# A toxin's Trp5 strand and its neighboring helix, approached by an antibody

## The site and the starting antibody

A tryptophan in a strand near the start of the chain was the most distinctive residue of this site. It belongs to a bacterial toxin of the RelE/ParE family, the toxic half of a type II toxin-antitoxin pair. Every pose and every verdict below is a structure prediction model's opinion of the interface; none was measured in a laboratory.

Target, the RelE/ParE family toxin: MKIVWLSLAQRDLASIFAYYQNAAGNDVAARLVQRIVHSASNLIDHPYLGPPSATTDGVHELQVARLPYVLPYRVVNERIEILRVFHESQDRPSAWQNK

Starting antibody Fv, heavy-chain and light-chain variable domains: VH: EVKLHQSGAELVNPGASVKISCKAPGYIDEISILEWVKQRPGHGLEWIGEILLLLGATNYNEKFKDKATFTADTSSNTAYMQLSSLTSDDSAVYYCAKYRTRYWGQGTTVTVSS VL: DIELTQSPSSMYASLGERVTITCKASQDVSDYLNWFQQKPGKSPKTLIYHASNLMDGVPSRFSGSGSGQDYSLIISSLEFEDMGIYYCLQFGTDTVTFGGGTKLELK

Predicted complex (target, then binder):
């Protein structure tokens, strides 16, 4: 099972990193994005760890432990595709988009 | 199975620097974090820190922040660790690891001559 | 840093015996704990991930249990190839820490 970060998810990570670099310094930003990426690795052994999305068929949502981030993802052809990196305080879209 | 391949053993002089590499398998749209661990007989294992290759984001164990420097080459999915100002305390086996030390490289022995 | 205390530090056991190795954390690690085996001259091999999840290719005689601060690795029926040193590690914080190890030898 492979984890693939779609282009929007990669952009989300870069934006989060840049924001926290400015707001709280390099060390805080690095630890934050690394915890987000490490959380996704749990899906390799447990692809369905995240509950199903209420809005999008075939999509699951992984809550990043102890952080206000959610990873919408899907399991396709022996791959786990991370669609976005979404902050809990943001309004959720009506459906998760593909890359 | 994730196979991590590390550079070969190093014999170095005190006060010098050494650079160890760790190559991970990579595929399109993978985001890799590579971790570094030190093992000495009688001192157990110590996590040195990690680097997210895509962004160059580093997290160091505070004990090692003045000893180790991480760099990366994302095109080859390779992480590097440089150890500076070597002393006999730096003689150890160094491992790279992935997925919260779930997968381990073969180890690189560093020997600092007296 | 979270301190991990393994017990025992070493032990002898017979083939077919049930073996239990414990790991106590200085604070709650919320199941973010792995077990790995290391044989002399070899790199570590992870057995159990996230407290209780058996890694692919690891024999079913291995299991992990526990929660909070108290975790155990269990070998239900010891086999000859199980000799080696067993470590726990935690990743419940940003800094990974390791137990001191448990050396398992044939009686």
């Amino acid at each position: 099972m492979k984890i693939v970060w779609l282009s929007l998810a990669q952009r989300d990570l870069a934006s989060i990193f840049a924001y926290y670099q400015n707001a709280a310094g390099n060390d805080v930003a690095a630890r934050l994005v690394q915890r987000i990426v490490h959380s996704a690795s749990n899906l390799i052994d447990h692809p369905y760890l995240g509950p199903p999305s209420a809005t999008t068929d075939g999509v699951h949502e992984l809550q990043v432990a102890r952080l206000p981030y959610v990873l919408p993802y899907r399991v396709v052809n022996e791959r786990i595709e991370i669609l976005r990196v979404f902050h809990e305080s943001q309004d959720r879209p009506s459906a998760w988009q593909n890359k | 199975e994730v196979k991590l391949h590390q550079s070969g053993a190093e014999l170095v002089n005190p006060g010098a620097s050494v650079k160890i590499s760790c190559k991970a398998p990579g595929y399109i749209d993978e985001i890799s974090i590579l971790e570094w661990v030190k093992q000495r007989p009688g001192h157990g294992l110590e996590w040195i820190g990690e680097i997210l290759l895509l962004l160059g984001a580093t997290n160091y164990n505070e004990k090692f922040k003045d000893k180790a420097t991480f760099t990366a080459d994302t095109s080859s999915n390779t992480a590097y660790m440089q150890l500076s100002s070597l002393t006999s305390d730096d003689s150890a086996v160094y491992y790279c690891a992935k997925y919260r030390t779930r997968y381990w490289g073969q180890g690189t022995t560093v020997t600092v001559s007296s | 840093d979270i301190e991990l205390t393994q017990s025992p530090s070493s032990m002898y056991a017979s083939l077919g015996e049930r073996v239990t190795i414990t790991c106590k954390a200085s604070q709650d690690v919320s199941d973010y704990l792995n077990w790995f085996q290391q044989k002399p001259g070899k790199s570590p091999k992870t057995l159990i991930y996230h407290a209780s999840n058996l890694m692919d290719g690891v024999p079913s005689r291995f299991s992990g249990s526990g929660s909070g601060q108290d975790y155990s690795l269990i070998i239900s029926s010891l086999e000859f190839e199980d000799m080696g040193i067993y470590y726990c590690l935690q990743f419940g914080t940003d800094t990974v820490t390791f137990g001191g190890g448990t050396k398992l030898e044939l009686k």

Residues are numbered sequentially along each chain as shown.

The tryptophan is target Trp5. In the starting model, heavy-chain CDR-H1 lay along target Lys2 to Trp5, and heavy-chain Asp29 paired with Trp5 backbone to backbone. CDR-H2 covered a greasy helical surface that included target Phe17, Ala30, Val33 and Val37. Heavy-chain Glu50 and Arg100 both hydrogen-bonded to target His38, while light-chain Asp94 formed a salt bridge with target Arg31.

## CDR-H1 between helix and strand

The first candidate combined heavy-chain Ile33→Leu in CDR-H1, heavy-chain Tyr99→Phe in CDR-H3 and light-chain Thr93→Asp in CDR-L3. It was strongly disfavored by the calculation, so the start remained the best design so far. Ile33 had packed against target Gln34, Val37 and His38, and Tyr99 against target Ser41 and Ile44; Thr93 had no steady contact. The model could not place the new interface reliably. Two of the swaps were chemically mild, and the old contacts do not explain so large a drop.

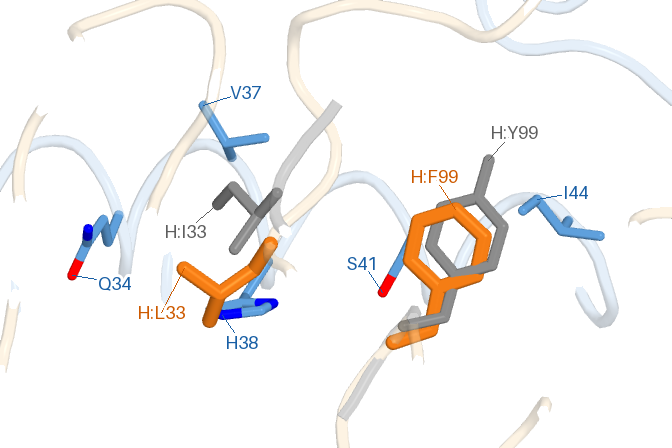
Close-up of heavy-chain Ile33→Leu and Tyr99→Phe, laid onto the earlier design's pose, with the old side chains gray, the new ones orange, and target Gln34, Val37, His38, Ser41 and Ile44 blue. These views use one predicted model apiece and draw its polar contacts as dashes; the text goes by what most predictions agree on, which may be fewer bonds.

The next candidate carried heavy-chain Ile33→Lys, heavy-chain Asn59→Tyr in CDR-H2 and light-chain Ser30→Gly in CDR-L1. By the model, it was much less likely to bind, and it was set aside. Asn59 had only brushed target Arg31 and Gln34, and Ser30 had sat lightly near target Arg66. Ile33 had the firmer role, and a charged lysine was probably a poor replacement for a greasy side chain beside target Val37. With three swaps and no dependable pose, the blame could not be divided.

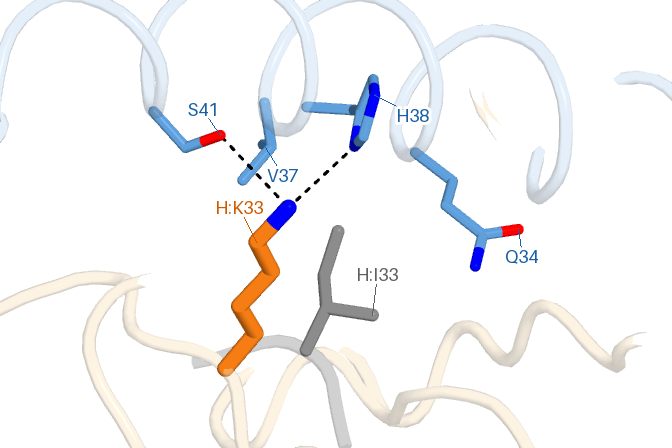
Close-up of heavy-chain Ile33→Lys with target Gln34, Val37, His38 and Ser41.

Heavy-chain Asp29→Trp in CDR-H1 was then paired with light-chain Tyr32→Leu in CDR-L1. The modelled interface deteriorated badly, and the start still stood. Asp29 had packed on target Val4, hydrogen-bonded to target Gln10 and paired through its backbone with Trp5. Tyr32 had made only light contact with target Ala65 and Arg66. The much larger tryptophan may have crowded the strand, though the model offered no trustworthy pose to confirm it, and Tyr32→Leu was not tested separately.

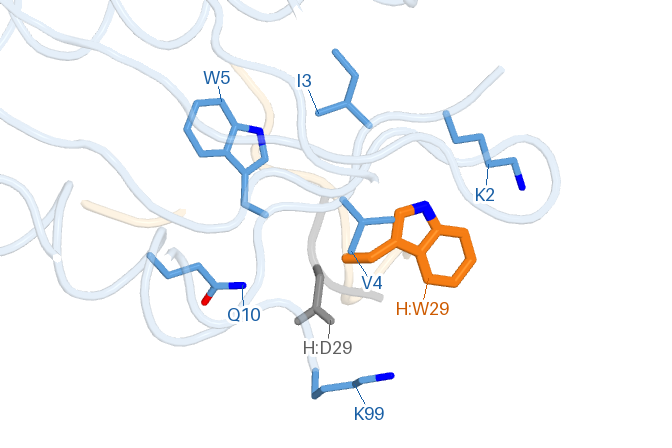
Close-up of heavy-chain Asp29→Trp with target Lys2, Ile3, Val4, Trp5, Gln10 and Lys99.

## Loop edges around the strand and helix

Another candidate joined heavy-chain Ile28→Phe in CDR-H1 to light-chain Asn53→Ser in CDR-L2. It was disfavored by the calculation and was not carried forward. Ile28's slight contact with target Val4 disappeared. Asn53 had packed on and hydrogen-bonded to target His46, whereas Ser53 kept only a glancing contact, perhaps because serine is shorter. Heavy-chain Tyr27 and Asp29 also lost their packing on Val4, and Asp29 its hydrogen bond to Gln10. Heavy-chain Ile31 gained packing on target Leu13, but the model still preferred the start.

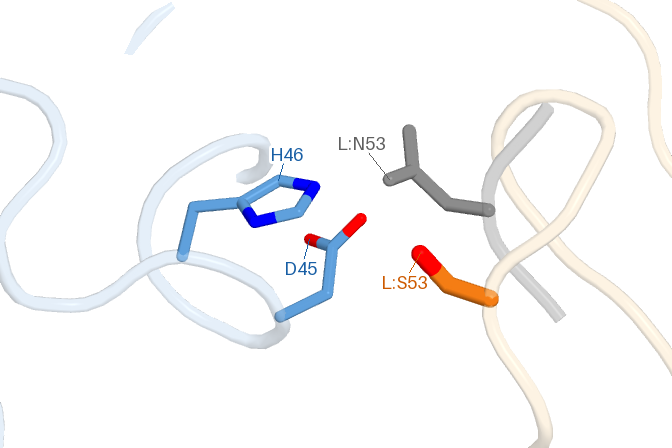
Close-up of light-chain Asn53→Ser with target Asp45 and His46.

Two CDR-H2 swaps followed: heavy-chain Leu54→Ile and Thr58→Lys. This candidate was less likely to bind, by the model, leaving the best design so far unchanged. Position 54 still brushed target Gln10, and position 58 still brushed target Ala30 and Gln34, so the lysine's added charge found no new partner. Elsewhere, Tyr27 lost Val4 and heavy-chain Leu52 lost its packing on Gln34. Asp29 exchanged its side-chain hydrogen bond to Gln10 for a backbone one, and light-chain Tyr49 gained a hydrogen bond to Ser41. These mixed changes do not single out a cause.

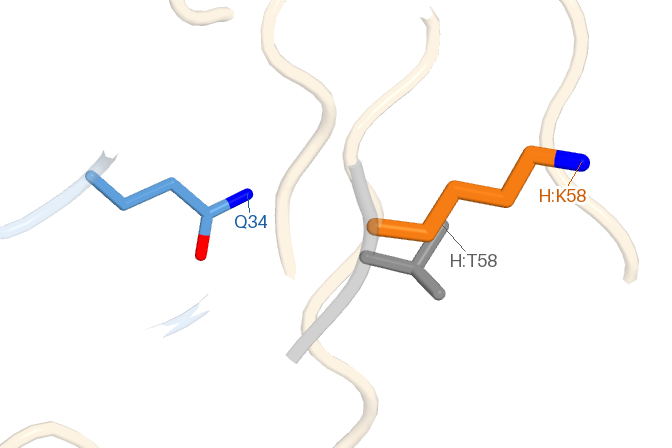
Close-up of heavy-chain Thr58→Lys with target Gln34.

Heavy-chain Glu35→Thr in CDR-H1 was tried with light-chain Ser30→Gln in CDR-L1 and His50→Asn in CDR-L2. The calculation strongly disfavored the trio, and the start was retained. Glu35 had no steady target contact; Ser30 and His50 had only skimmed target Arg66 and Asn42, respectively. With so little at stake at the interface and no reliable new pose, the contacts left the size of the drop unexplained.

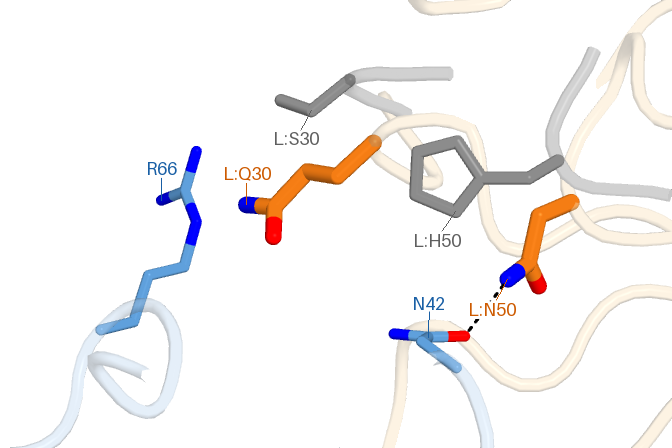
Close-up of light-chain Ser30→Gln and His50→Asn with target Asn42 and Arg66.

The following candidate held three heavy-chain swaps: Ile28→Ser and Glu30→Pro in CDR-H1, and Tyr99→Trp in CDR-H3. Its modelled interface deteriorated severely, and it was dropped. Ile28 and Glu30 had lightly touched target Val4 and Ile3. Tyr99 had packed on Ser41 and Ile44; tryptophan keeps the aromatic character but is larger, and may have fitted less well there. The pose was too uncertain to separate that possibility from the two CDR-H1 swaps.

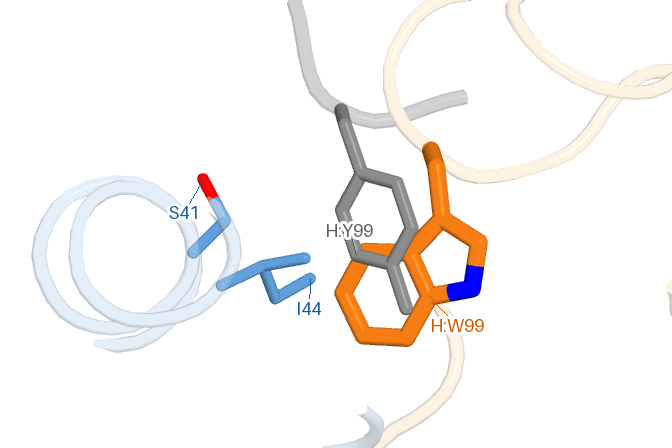
Close-up of heavy-chain Tyr99→Trp with target Ser41 and Ile44.

Heavy-chain Ile31→Leu, in CDR-H1, was tested alone. It was disfavored by the calculation, so Ile31 stayed. Isoleucine had packed on target Trp5 and Val37; leucine kept Trp5, left Val37 and reached Gln10 and Leu13. Meanwhile, Asp29 lost its hydrogen bond to Gln10 and Leu52 its packing on Gln34. Both side chains at position 31 are greasy and similar in size, so the lost polar contact nearby is one possible reason for the lower ranking.

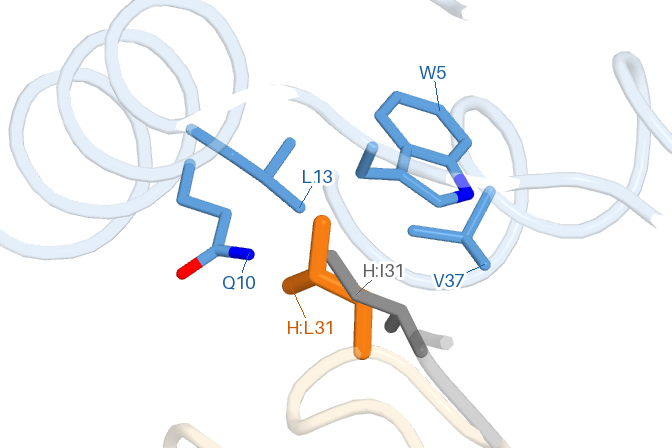
Close-up of heavy-chain Ile31→Leu with target Trp5, Gln10, Leu13 and Val37.

## Position 29 beside Trp5

Heavy-chain Asp29→Gly in CDR-H1 was combined with light-chain Ser30→Lys in CDR-L1. By the model, this candidate was far more likely to bind, and both swaps were carried forward. Gly29 kept the backbone pairing with Trp5 while giving up Asp29's contacts with Val4 and Gln10. Lys30 placed a positive charge near target Arg66, which is also positive, so that contact offered no obvious benefit. Heavy-chain Leu55 gained packing on target Val33, but Tyr27 lost Val4, Tyr99 lost Ser41, and light-chain Asp94 lost its packing on Arg31. Removing bulk beside the strand may have helped, but the contacts do not settle which swap mattered.

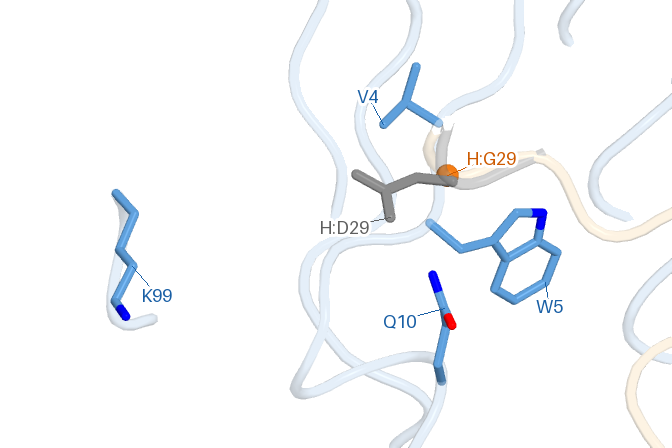
Close-up of heavy-chain Asp29→Gly with target Val4, Trp5, Gln10 and Lys99.

On this new background, one candidate returned heavy-chain Gly29→Asp and added Ile31→Leu and, in CDR-H2, Ala57→Leu. The modelled interface deteriorated sharply, so Gly29, Ile31 and Ala57 were kept. Small Ala57 had packed on target Phe17 and Ala30 while its backbone hydrogen-bonded to Gln34. A larger leucine may have been hard to accommodate there, but the three swaps were not separated and the new pose was unreliable.

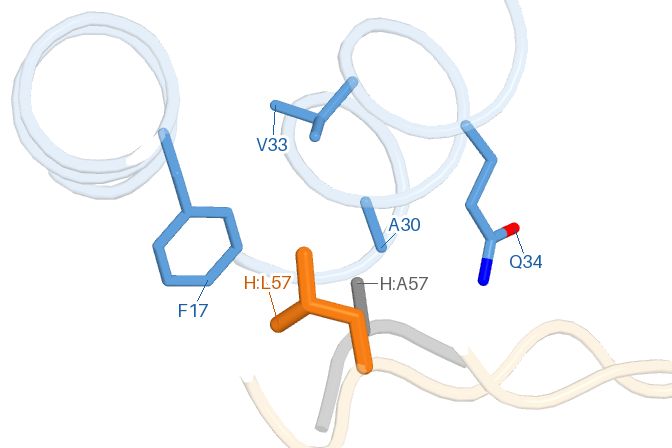
Close-up of heavy-chain Ala57→Leu with target Phe17, Ala30, Val33 and Gln34.

Heavy-chain Gly29→Arg then came with two CDR-H2 swaps, Ile51→Glu and Leu52→Ser. The calculation strongly disfavored the combination, and the best design so far was unchanged. Ile51 had only brushed target Gln34, but Leu52 had packed on Val33, Gln34 and Val37. Exchanging that greasy side chain for polar serine probably suited the valines poorly. Arg29 and Glu51 may also have contributed, and no dependable pose showed how much.

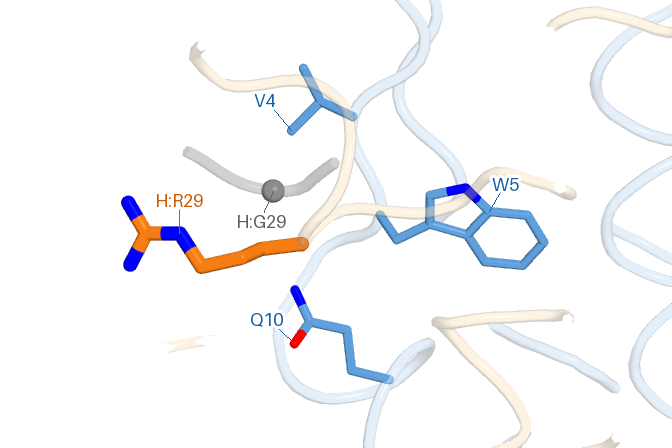
Close-up of heavy-chain Gly29→Arg, laid onto the earlier design's pose, with target Val4, Trp5 and Gln10.

## The Phe17 surface and the light-chain rim

Heavy-chain Leu55→Ser, in CDR-H2, was a single swap. By the model, it was much less likely to bind, and Leu55 remained. Leucine had packed on target Leu13, Ala14, Phe17 and Val33, an almost wholly greasy set of neighbors. Serine is smaller and polar, so it probably could not replace that contact. The model no longer gave a confident pose, and here no companion swap shared the blame.

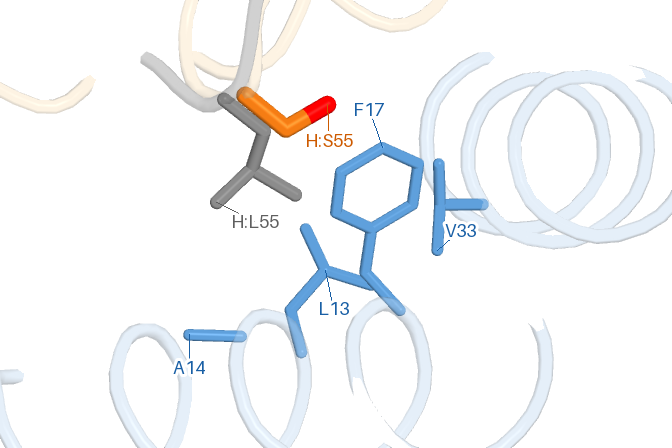
Close-up of heavy-chain Leu55→Ser, laid onto the earlier design's pose, with target Leu13, Ala14, Phe17 and Val33.

Light-chain Tyr32→Lys, in CDR-L1, was also made alone. It was favored by the calculation and became part of the best design so far. Tyr32 had only grazed target Asn42, and Lys32 made no steady contact at all. The gain could be assigned to this swap, but the listed contacts do not explain it.

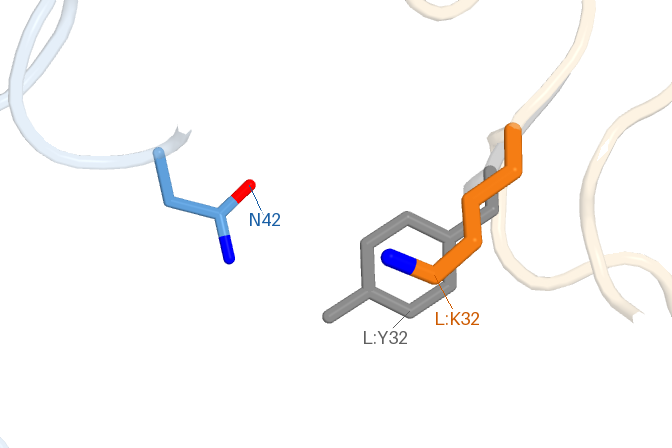
Close-up of light-chain Tyr32→Lys with target Asn42.

## CDR-H1 revisited, with its neighbors

Heavy-chain Ile31→Leu reappeared with Leu34→Ile, also in CDR-H1, and Thr58→Ala in CDR-H2. The modelled interface improved, and all three swaps were carried forward. Leu31 kept Trp5 and Val37 and added Gln10. Position 34 had no steady target contact before or after, and position 58 still only brushed Ala30 and Gln34. Glu50 gained a backbone hydrogen bond to Gln34, while Leu52 lost packing on that residue. Heavy-chain Arg102 and light-chain Tyr49 also lost their polar contacts with target Asp45. Leu31's broader contact may have helped, but the same swap had fared worse alone on an earlier background, so it cannot take the credit.

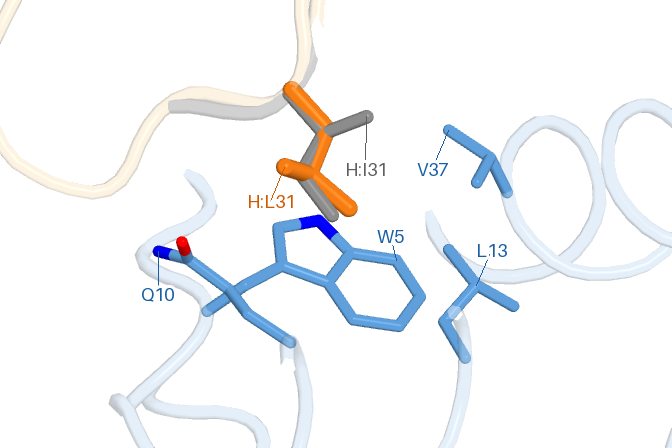
Close-up of heavy-chain Ile31→Leu with target Trp5, Gln10, Leu13 and Val37.

The next pair was heavy-chain Tyr27→Asn in CDR-H1 and light-chain Asp94→Ser in CDR-L3. It was less likely to bind, by the model, and was not kept. Tyr27 had packed on Lys2 and Ile3, with its side chain hydrogen-bonded to Ile3's backbone; Asn27 barely met Lys2. Asp94 had formed salt bridges with target Arg31 and Arg35, which uncharged serine could not replace. New contacts from heavy-chain Asn59 to Arg31, Tyr99 to Ile44 and Arg102 to Asp45 did not offset the change in the model's ranking.

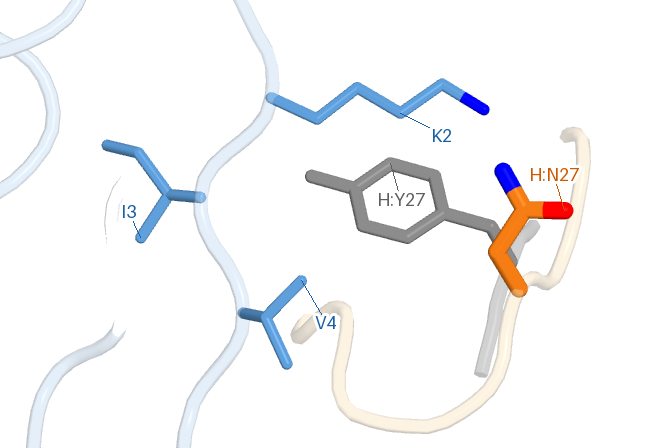
Close-up of heavy-chain Tyr27→Asn with target Lys2, Ile3 and Val4.

Heavy-chain Gly29→Gln was paired with Ile51→Thr in CDR-H2. The calculation strongly disfavored this candidate, so Gly29 and Ile51 stayed. Gln29 kept the backbone pairing with Trp5 and even packed on Val4, while Thr51 still brushed Gln34. Tyr27, however, lost its contacts with Lys2 and Ile3. Heavy-chain Glu30 gained a salt bridge with Lys2, Tyr99 packed on Ile44, and Arg102 regained Asp45. The bulkier residue at position 29 may have disturbed Tyr27's placement, though Ile51→Thr was not ruled out.

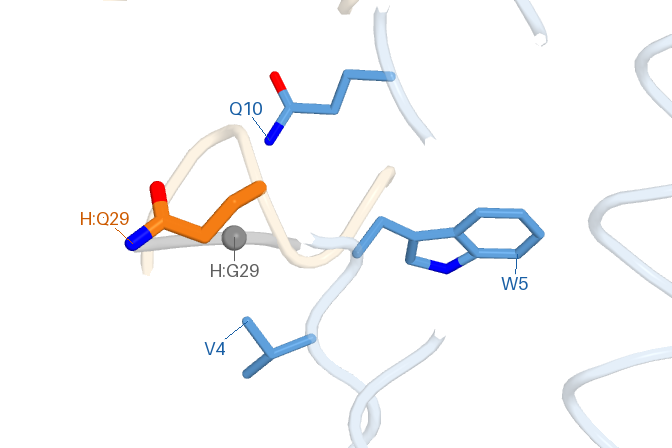
Close-up of heavy-chain Gly29→Gln with target Val4, Trp5 and Gln10.

The overall best design therefore carried heavy-chain Gly29, Leu31, Ile34 and Ala58, with light-chain Lys30 and Lys32. By the model, it was far more likely to bind than the start, with a confidently predicted interface.

Final antibody Fv, heavy-chain and light-chain variable domains: VH: EVKLHQSGAELVNPGASVKISCKAPGYIGELSIIEWVKQRPGHGLEWIGEILLLLGAANYNEKFKDKATFTADTSSNTAYMQLSSLTSDDSAVYYCAKYRTRYWGQGTTVTVSS VL: DIELTQSPSSMYASLGERVTITCKASQDVKDKLNWFQQKPGKSPKTLIYHASNLMDGVPSRFSGSGSGQDYSLIISSLEFEDMGIYYCLQFGTDTVTFGGGTKLELK

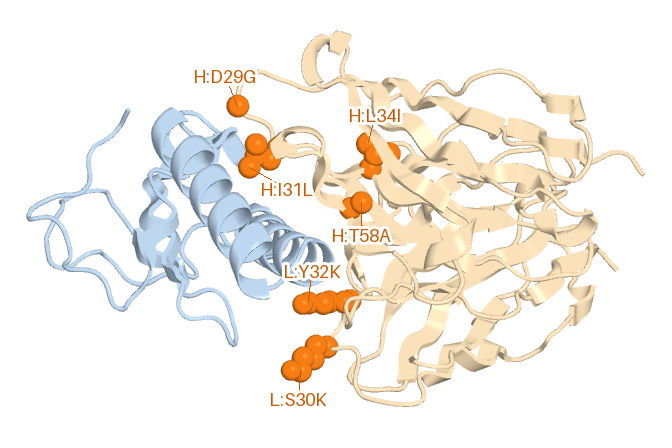
The whole final complex, with the target pale blue, the binder pale orange, and the side chains that differ from the start shown as orange spheres.

## What this target wants from a binder

The predictions favored a greasy heavy-chain CDR-H2 against the target helices. Leu55 was the clearest case: serine alone was strongly disfavored beside Leu13, Ala14 and Phe17. Leu52 and small Ala57 also belonged to this surface, though their replacements were tested only in combinations.

Along the strand, the predictions favored glycine at heavy-chain position 29, where the backbone met Trp5. Tryptophan, arginine, glutamine and a return to aspartate all appeared in strongly disfavored candidates, always with other swaps. Keeping the backbone pairing was not enough, as Gln29 showed. Tyr27 offered both packing and a hydrogen bond at Ile3, so an aromatic side chain with a polar group looked worth keeping.

Position 31 wanted a greasy side chain against Trp5, but the choice between isoleucine and leucine depended on its surroundings. At position 33, isoleucine was the safer choice: leucine and lysine both appeared in failed combinations.

For the polar contacts, the final model kept heavy-chain Glu50 and Arg100 at His38, and light-chain Asp94 at Arg31 and Arg35. An acidic side chain suits those arginines, although Asp94→Ser was tested only alongside Tyr27→Asn. Light-chain Lys32 was favored on its own without a contact to explain it; Lys30 remained tied to Gly29.

The predictions advised against polar replacements on the greasy helical surface and against bulk at position 29. They also cautioned against judging a design by its number of contacts: the Arg102 salt bridge with Asp45 was absent from the final design and returned in two disfavored candidates.